Target, PhnG of the phosphonate C-P lyase system in Pseudomonadota: MINSTTEPEQPAVAARQRWLSILARAQDTDLIACLEQAPPLPAFHWLRSPEVGLIMVQGRIGGSGSAFNLGEMTISRGSIRDVAGRIGHGYTTGRRLKSIEWIARLDAVLQDTTLAPAYLTTVIEPLAQIQQAQRQTLAGKAAATEVKFFTLETMRS

Starting design, a 93-residue minibinder: MEIDIDIVFGRPDDEALRRLLRRDVSPLFDDLFSSPSEDDEDLELEARQILKLLAEEASGPAAKVARRLLKSGYVVAVVRTEDEEIFRISLRR

Modelled complex:
Amino acid sequence: MINSTTEPEQPAVAARQRWLSILARAQDTDLIACLEQAPPLPAFHWLRSPEVGLIMVQGRIGGSGSAFNLGEMTISRGSIRDVAGRIGHGYTTGRRLKSIEWIARLDAVLQDTTLAPAYLTTVIEPLAQIQQAQRQTLAGKAAATEVKFFTLETMRS
Amino acid sequence: MEIDIDIVFGRPDDEALRRLLRRDVSPLFDDLFSSPSEDDEDLELEARQILKLLAEEASGPAAKVARRLLKSGYVVAVVRTEDEEIFRISLRR
């Protein structure tokens, strides 16, 4: 019987999903700058060398061979094991193979509750702040555009 | 209508990856769909990260599909060959 073997989402799982999302979205130059302030990363070896993947979103009517493409996107991934035996994964958009090493190594060390705080402080939270600021800028522009458009329509009638 | 997200890894050439996915890969999954992966936690992690990247970085319908799957739930199947790994992410029924 397998219907209750899946545990509820735990804080550790949510934290890992968060730092992987932040790392995947980071610009290479920001990541490099953060790593200069971080402790050295533990030594590692590749489990899956950096590789490119292609995502294709397709719709099908009736399950036949006729399909239409709704979009596509290039991604990169890789996996490492560090000297403490931790496994780390890296994901990013595009053909950003060099960043995969850093992301996967960070994912591994961040799983260690003793080592993680230094990397959270020097890498993850600074990257999160940059990404939050970018998101706020886009939201402000969208709101301003909506108000201006409505006002112009009203004034002309 | 059925909507699938297919992902292939294993080749450095974008043209080769596109040619593979433009073919109908559905038959590869027919025998494996009923056998869940032993690495469900890593598979779920990877699928979720891929969907998040698609939702945030793709445009138009592709991003909307990814957001719907994240909200409504999804199923992941994987086929591994000598040269490629192919994922299919589908809406949970």

The site centered on a target strand running from E51 to R60, with hydrophobic side chains at L54, I55, M56 and V57. Neighboring strands supplied M73, I75, R77 and Y91, and a helix supplied Q17, L20 and R25. The binder's first strand paired with the target's strand, its first helix lay over target L54, and its third helix reached across target I55, I75 and Y91. All structures and outcomes here were computed, with each verdict resting on a predicted interface and none on a measurement.

## Variant 1: D6E

D6E was predicted to be harmful. On the binder's first strand, both residues made a backbone hydrogen bond with target M56, so the longer acid added no contact. Nearby, binder F9, P12 and L17 lost contacts with target V52, R95 and G53, respectively, perhaps reflecting a small shift in the fit. The starting design remained the running best.

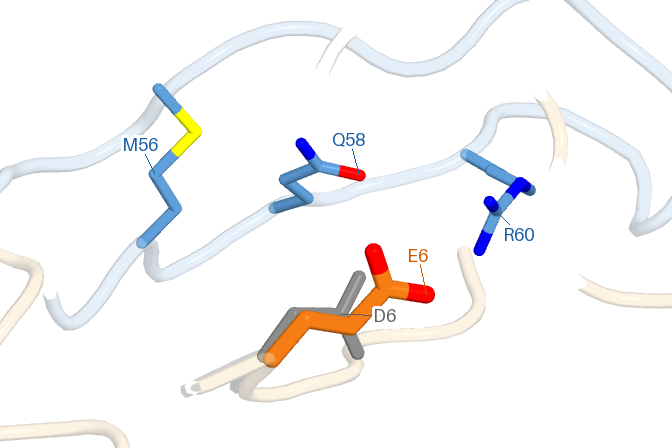
D6E near target M56, Q58 and R60, with the old side chain gray, the new one orange and target residues blue. Throughout, dashed lines are the polar contacts of just the one model drawn; the text goes by what most predictions agree on, which may be fewer bonds.

## Variant 2: P12E

The loop edit P12E was predicted to be harmless, though it brought no gain and was not kept. The proline's backbone had hydrogen-bonded to target R95, whereas glutamate found no lasting partner despite its complementary charge. That bond appeared dispensable.

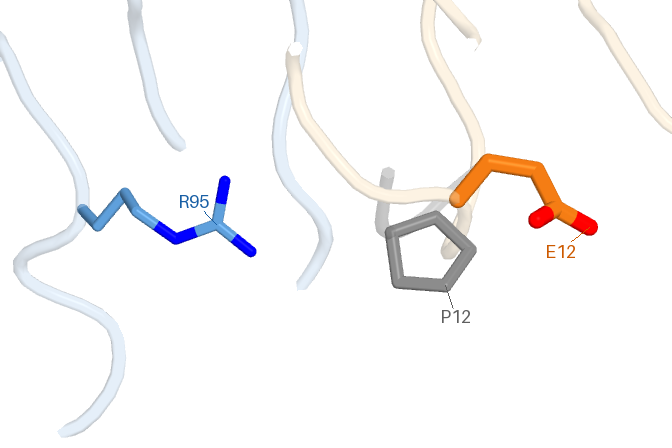
P12E beside target R95.

## Variant 3: L17F

L17F, in the binder's first helix, was predicted to be harmful and was dropped. Leucine had rested against target V52, G53 and L54, while phenylalanine reached only V52. The rigid ring probably fitted this stretch of strand less well than a branched aliphatic chain.

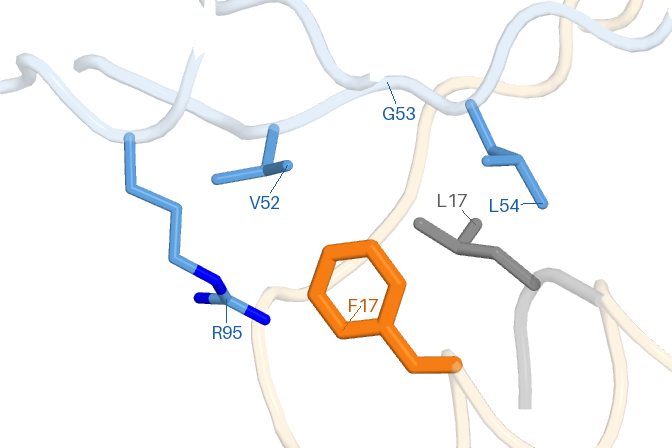
L17F with target V52, G53, L54 and R95.

## Variant 4: G10R

G10R was predicted to be very harmful and was discarded. The glycine, just past the binder's first strand, had only grazed target E51 and V52. Arginine lay against target M56 instead, and binder L17 came away from target V52 and G53. The loop may have needed glycine's small size or backbone freedom.

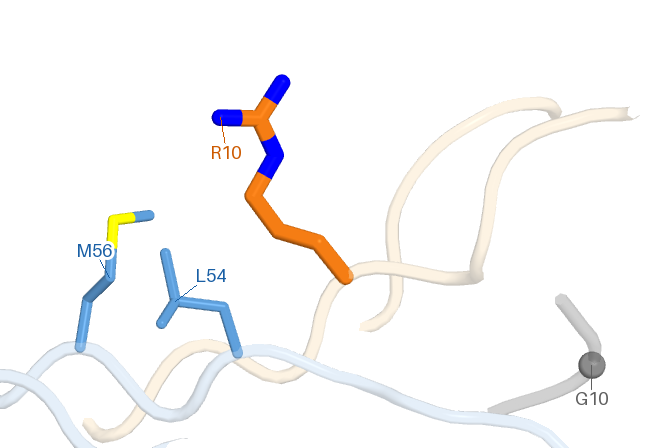
G10R near target L54 and M56, with the old binder laid onto the new pose.

## Variant 5: E2T and A58K

Together, E2T and A58K were predicted to be severely harmful, and neither was kept. Binder E2 had paired through its backbone with target R60, and A58, in a loop, had brushed target M73. The variant could not be placed reliably on the target, so its contacts and each edit's share of the damage were unknown.

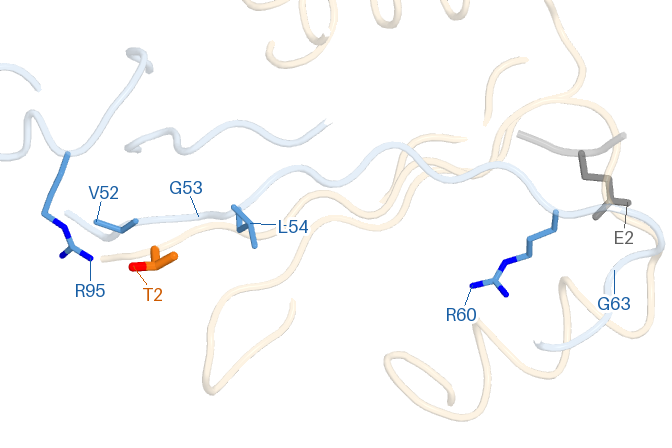
E2T with target residues including R60 and G63, the variant laid onto the earlier design's pose.

## Variant 6: I50L and K52S

I50L with K52S, both in the binder's third helix, was predicted to be helpful. Isoleucine had contacted target I55 and I75, and leucine retained I75. Lysine had only skimmed target Q17 and S21, and serine had no stable contact. Elsewhere, binder D14 and E46 gained hydrogen bonds to target T74 and Y91, respectively, and binder L45 met target R16. The helix may have settled more favorably, though neither edit was tested alone. Both entered the running best.

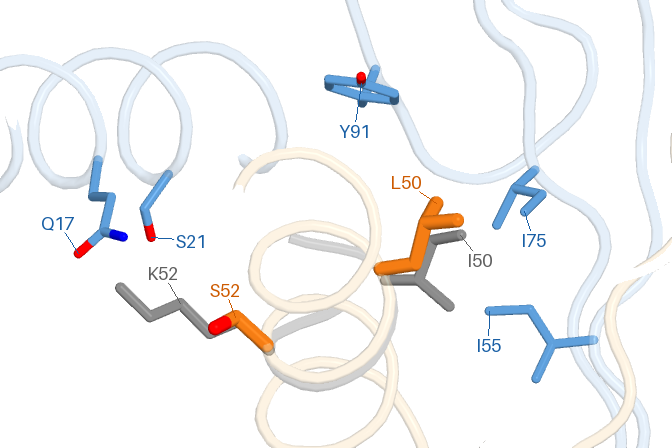
I50L and K52S among target Q17, S21, I55, I75 and Y91.

## Variant 7: S26A

S26A, in the binder's second helix, was predicted to be harmful and was set aside. Serine and alanine both made only marginal contact with target R60. The hydrogen bond from binder E46 to target Y91 disappeared while other contacts formed, but nothing at the edited position explained the result.

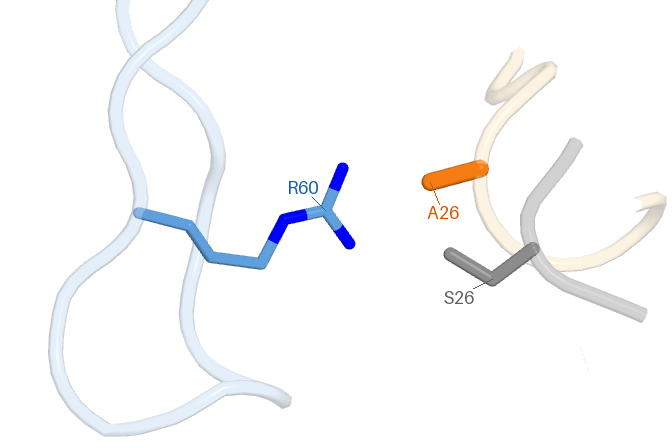
S26A near target R60.

## Variant 8: L21Q

For L21Q, the predicted effect was harmful. This first-helix leucine had covered target L54 and M56, with a backbone hydrogen bond to Q58. Glutamine kept L54 and hydrogen-bonded to target E72, but gave up M56 and Q58. The new polar bond apparently did not repay the lost hydrophobic cover, and leucine stayed.

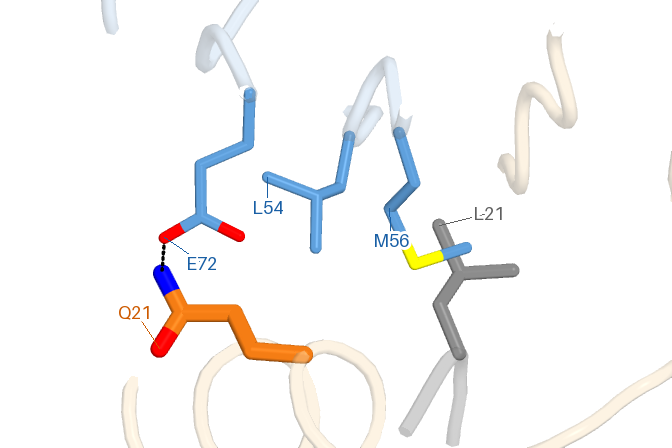
L21Q with target L54, M56 and E72, the old binder laid onto the new pose.

## Variant 9: R18L

R18L was predicted to be harmful and was not adopted. From the binder's first helix, arginine had lain along target L54 and formed a salt bridge with E72. Leucine hardly reached L54, and neighboring binder L17 lost target V52 and G53. Arginine probably suited the spot because it offered both a long aliphatic stem and a positive tip.

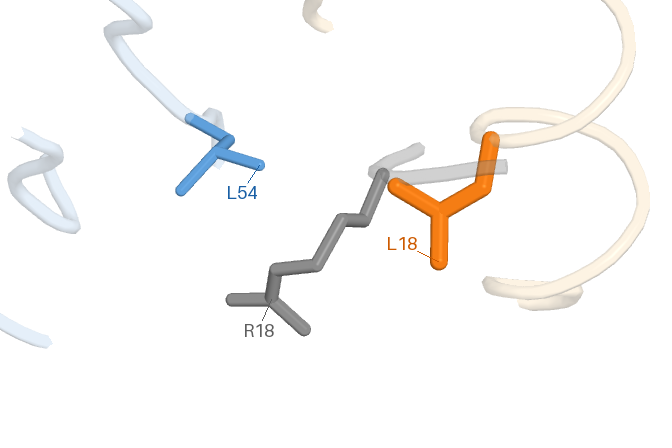
R18L beside target L54, with the old binder laid onto the new pose.

## Variant 10: E2G and L21E

The pair E2G and L21E was predicted to be very harmful and was discarded. Glycine preserved the backbone bond with target R60. Glutamate at position 21 held none of leucine's contacts, and binder L17 and R18 both left target L54. A charge against that hydrophobic patch was a plausible cause, consistent with L21Q, but a more flexible strand could also have contributed.

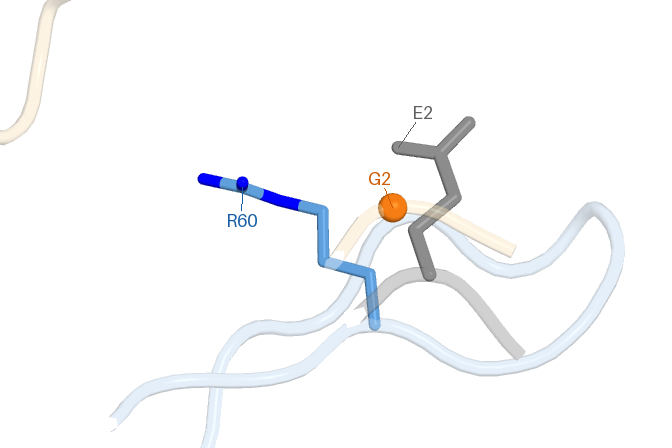
E2G next to target R60.

## Variant 11: D6Y

D6Y was predicted to be helpful and joined I50L and K52S in the running best. Tyrosine maintained the backbone bond with target M56 and added side-chain contact with Q58. Its broad ring likely covered surface that neither aspartate nor glutamate had used. A salt bridge from binder D4 to target R60 was lost, but binder R88 also ceased to sit near that arginine, possibly easing repulsion.

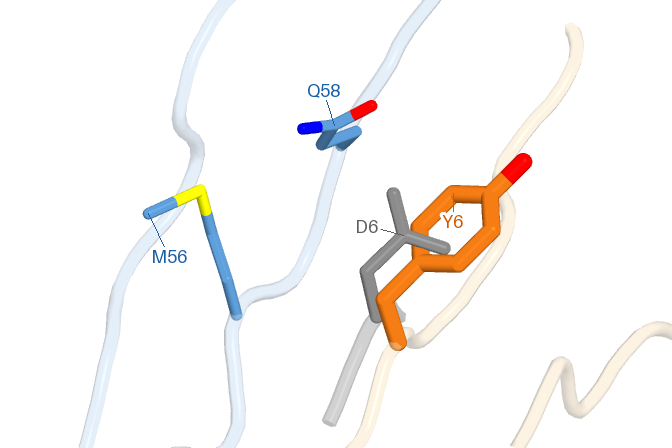
D6Y with target M56 and Q58.

## Variant 12: Y6F and V8L

Combining Y6F and V8L was predicted to be harmful, so neither was retained. Phenylalanine reproduced tyrosine's contacts with target M56 and Q58, and leucine kept valine's backbone bond with target L54. Farther off, binder D14 lost its salt bridge to target R95, and binder L21 its bond to Q58. Either the missing hydroxyl or leucine's weaker preference for strands could have mattered.

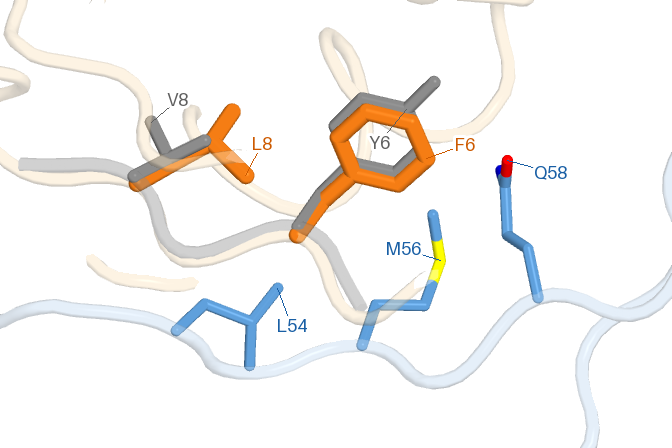
Y6F and V8L along target L54, M56 and Q58.

## Variant 13: F9M and P12S

F9M with P12S was predicted to be strongly harmful and was dropped. At the end of the binder's first strand, phenylalanine had spanned target E51, G53, I75 and R77, whereas methionine reached only I75 and R77. Serine touched target V52, where proline by then had no regular partner. Since position 12 had tolerated glutamate, losing the ring was the likelier cause, although the edits were not separated.

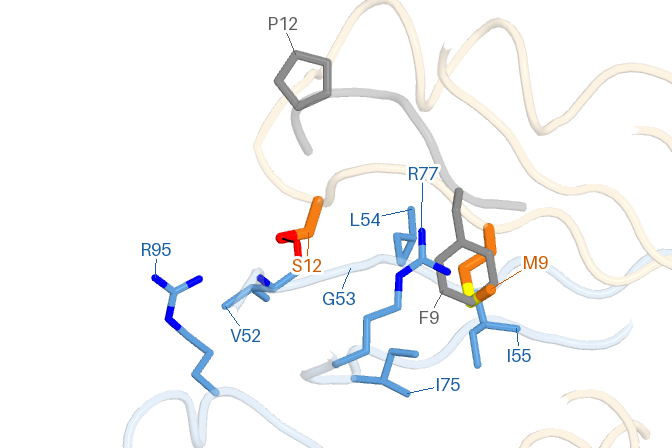
F9M and P12S with target residues including V52, G53, I75 and R77, the old binder laid onto the new pose.

## Variant 14: V76E

On its own, V76E was predicted to be very harmful, and valine stayed. In the binder's second strand, it had paired through its backbone with I2 of the target's N-terminal tail. Glutamate lost that pairing, and binder E57 lost its salt bridge to target R25. Replacing a hydrophobic, strand-favoring residue with a charged one may have unsettled the binder's sheet.

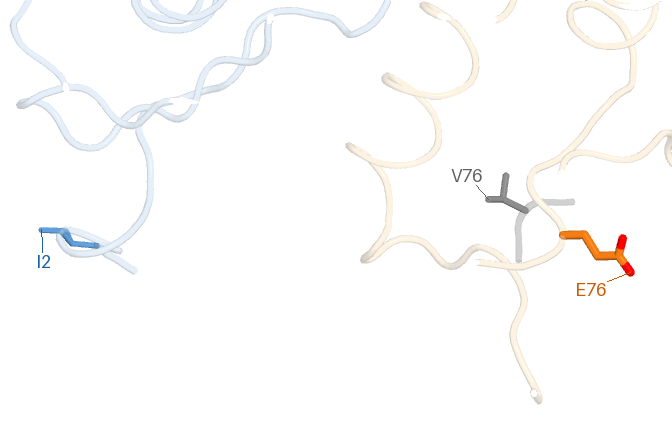
V76E beside target I2.

## Variant 15: F9E and E85K

F9E and E85K together were predicted to be severely harmful and were not carried forward. No trustworthy arrangement of the complex emerged, so new contacts could not be read. The edits removed the ring lying on target I75 and R77 and reversed a third-strand charge that had formed a salt bridge with R77. Either could have been costly.

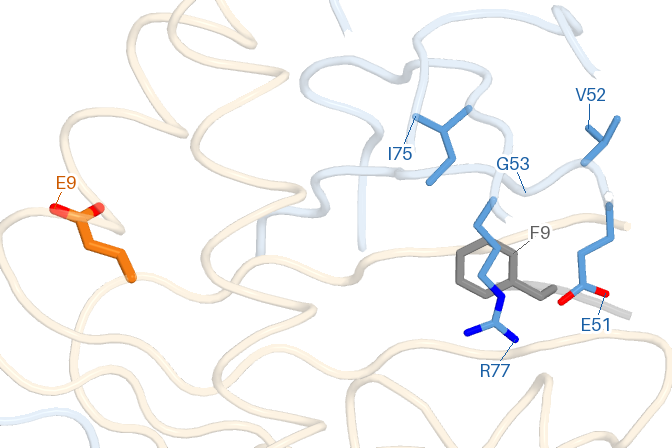
F9E with target E51, V52, G53, I75 and R77, the variant laid onto the earlier design's pose.

## Variant 16: V8L and R67F

V8L, this time with R67F, was predicted to be harmful, and the running best stood. The backbone bond with target L54 persisted, and position 67, in the binder's fourth helix, had no consistent target contact with either side chain. The contacts offered no explanation. V8L was shared with variant 12, which cast suspicion on it without isolating it.

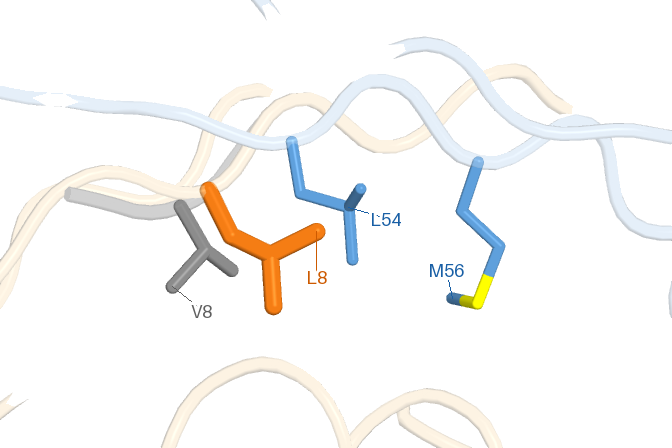
V8L near target L54 and M56.

## Variant 17: L17I and Q49A

L17I plus Q49A was predicted to be harmless, but was not kept. Isoleucine held target G53 and L54 while giving up V52, which binder F9 picked up. In the third helix, alanine retained target Y91 but lost glutamine's contact with L20 and its hydrogen bond to the Q17 backbone. These contacts seemed expendable, unless the edits offset each other.

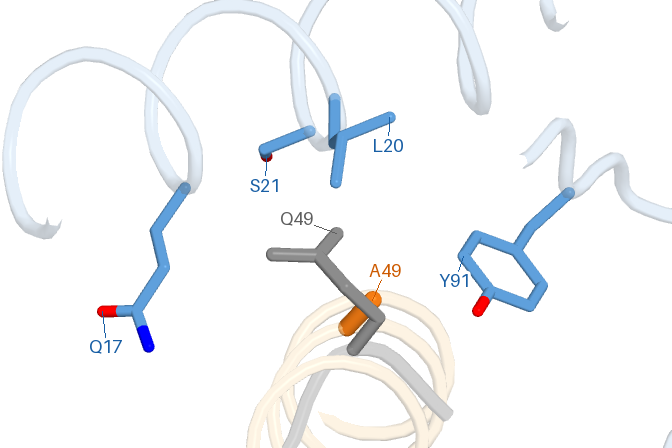
Q49A among target Q17, L20, S21 and Y91.

## Variant 18: L43F

L43F was predicted to be neutral and left the running best unchanged. This third-helix leucine had touched target I2, while phenylalanine made no persistent contact. That side-chain contact with the tail apparently contributed little.

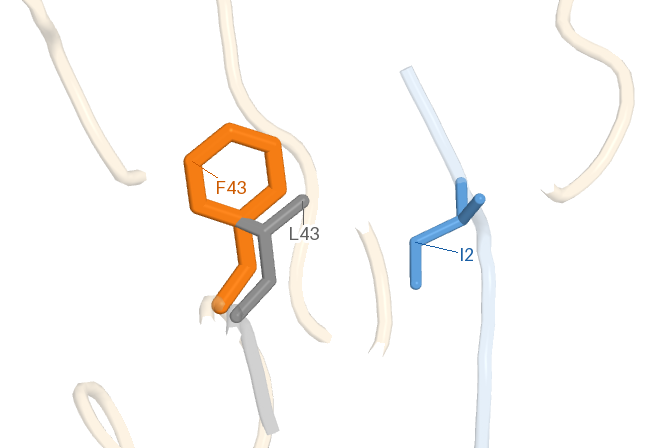
L43F near target I2.

## The final design

The best design overall was variant 11, carrying D6Y, I50L and K52S. Its interface was predicted with confidence and was computed to be better than the starting one.

Final sequence: MEIDIYIVFGRPDDEALRRLLRRDVSPLFDDLFSSPSEDDEDLELEARQLLSLLAEEASGPAAKVARRLLKSGYVVAVVRTEDEEIFRISLRR

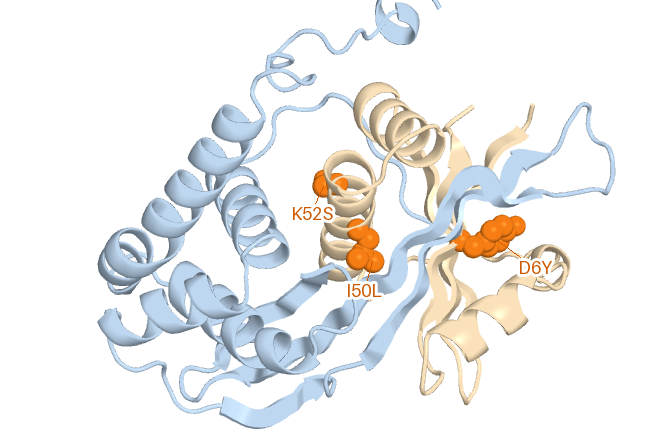
The final complex, with the target pale blue, the binder pale orange and side chains that differ from the start as orange spheres.

## What this target wants

The predictions favored a binder strand paired with the target from L54 to R60, with tyrosine over an acid at position 6, against target Q58. They also favored keeping valine at 8, an aromatic ring at 9 over target I75 and R77, and glycine at 10, although the evidence for 8 and 9 came from paired edits.

In the binder's first helix, the preferred side chains were branched and aliphatic at 17, arginine at 18 facing target E72, and leucine at 21 over target M56. The third helix did best with L50 and S52 together, while its L53 and L54 supplied hydrophobic contacts that went untested. Binder V76 paired with the target's tail, and binder E46 and E85 complemented target R77.

The predictions disfavored a ring at binder position 17, polar residues at 21, loss of the arginine at 18, arginine at 10, glutamate at 76 and, for unclear reasons, alanine at 26. Positions 12, 43 and 49 tolerated the substitutions in variants 2, 18 and 17, respectively, without a predicted gain.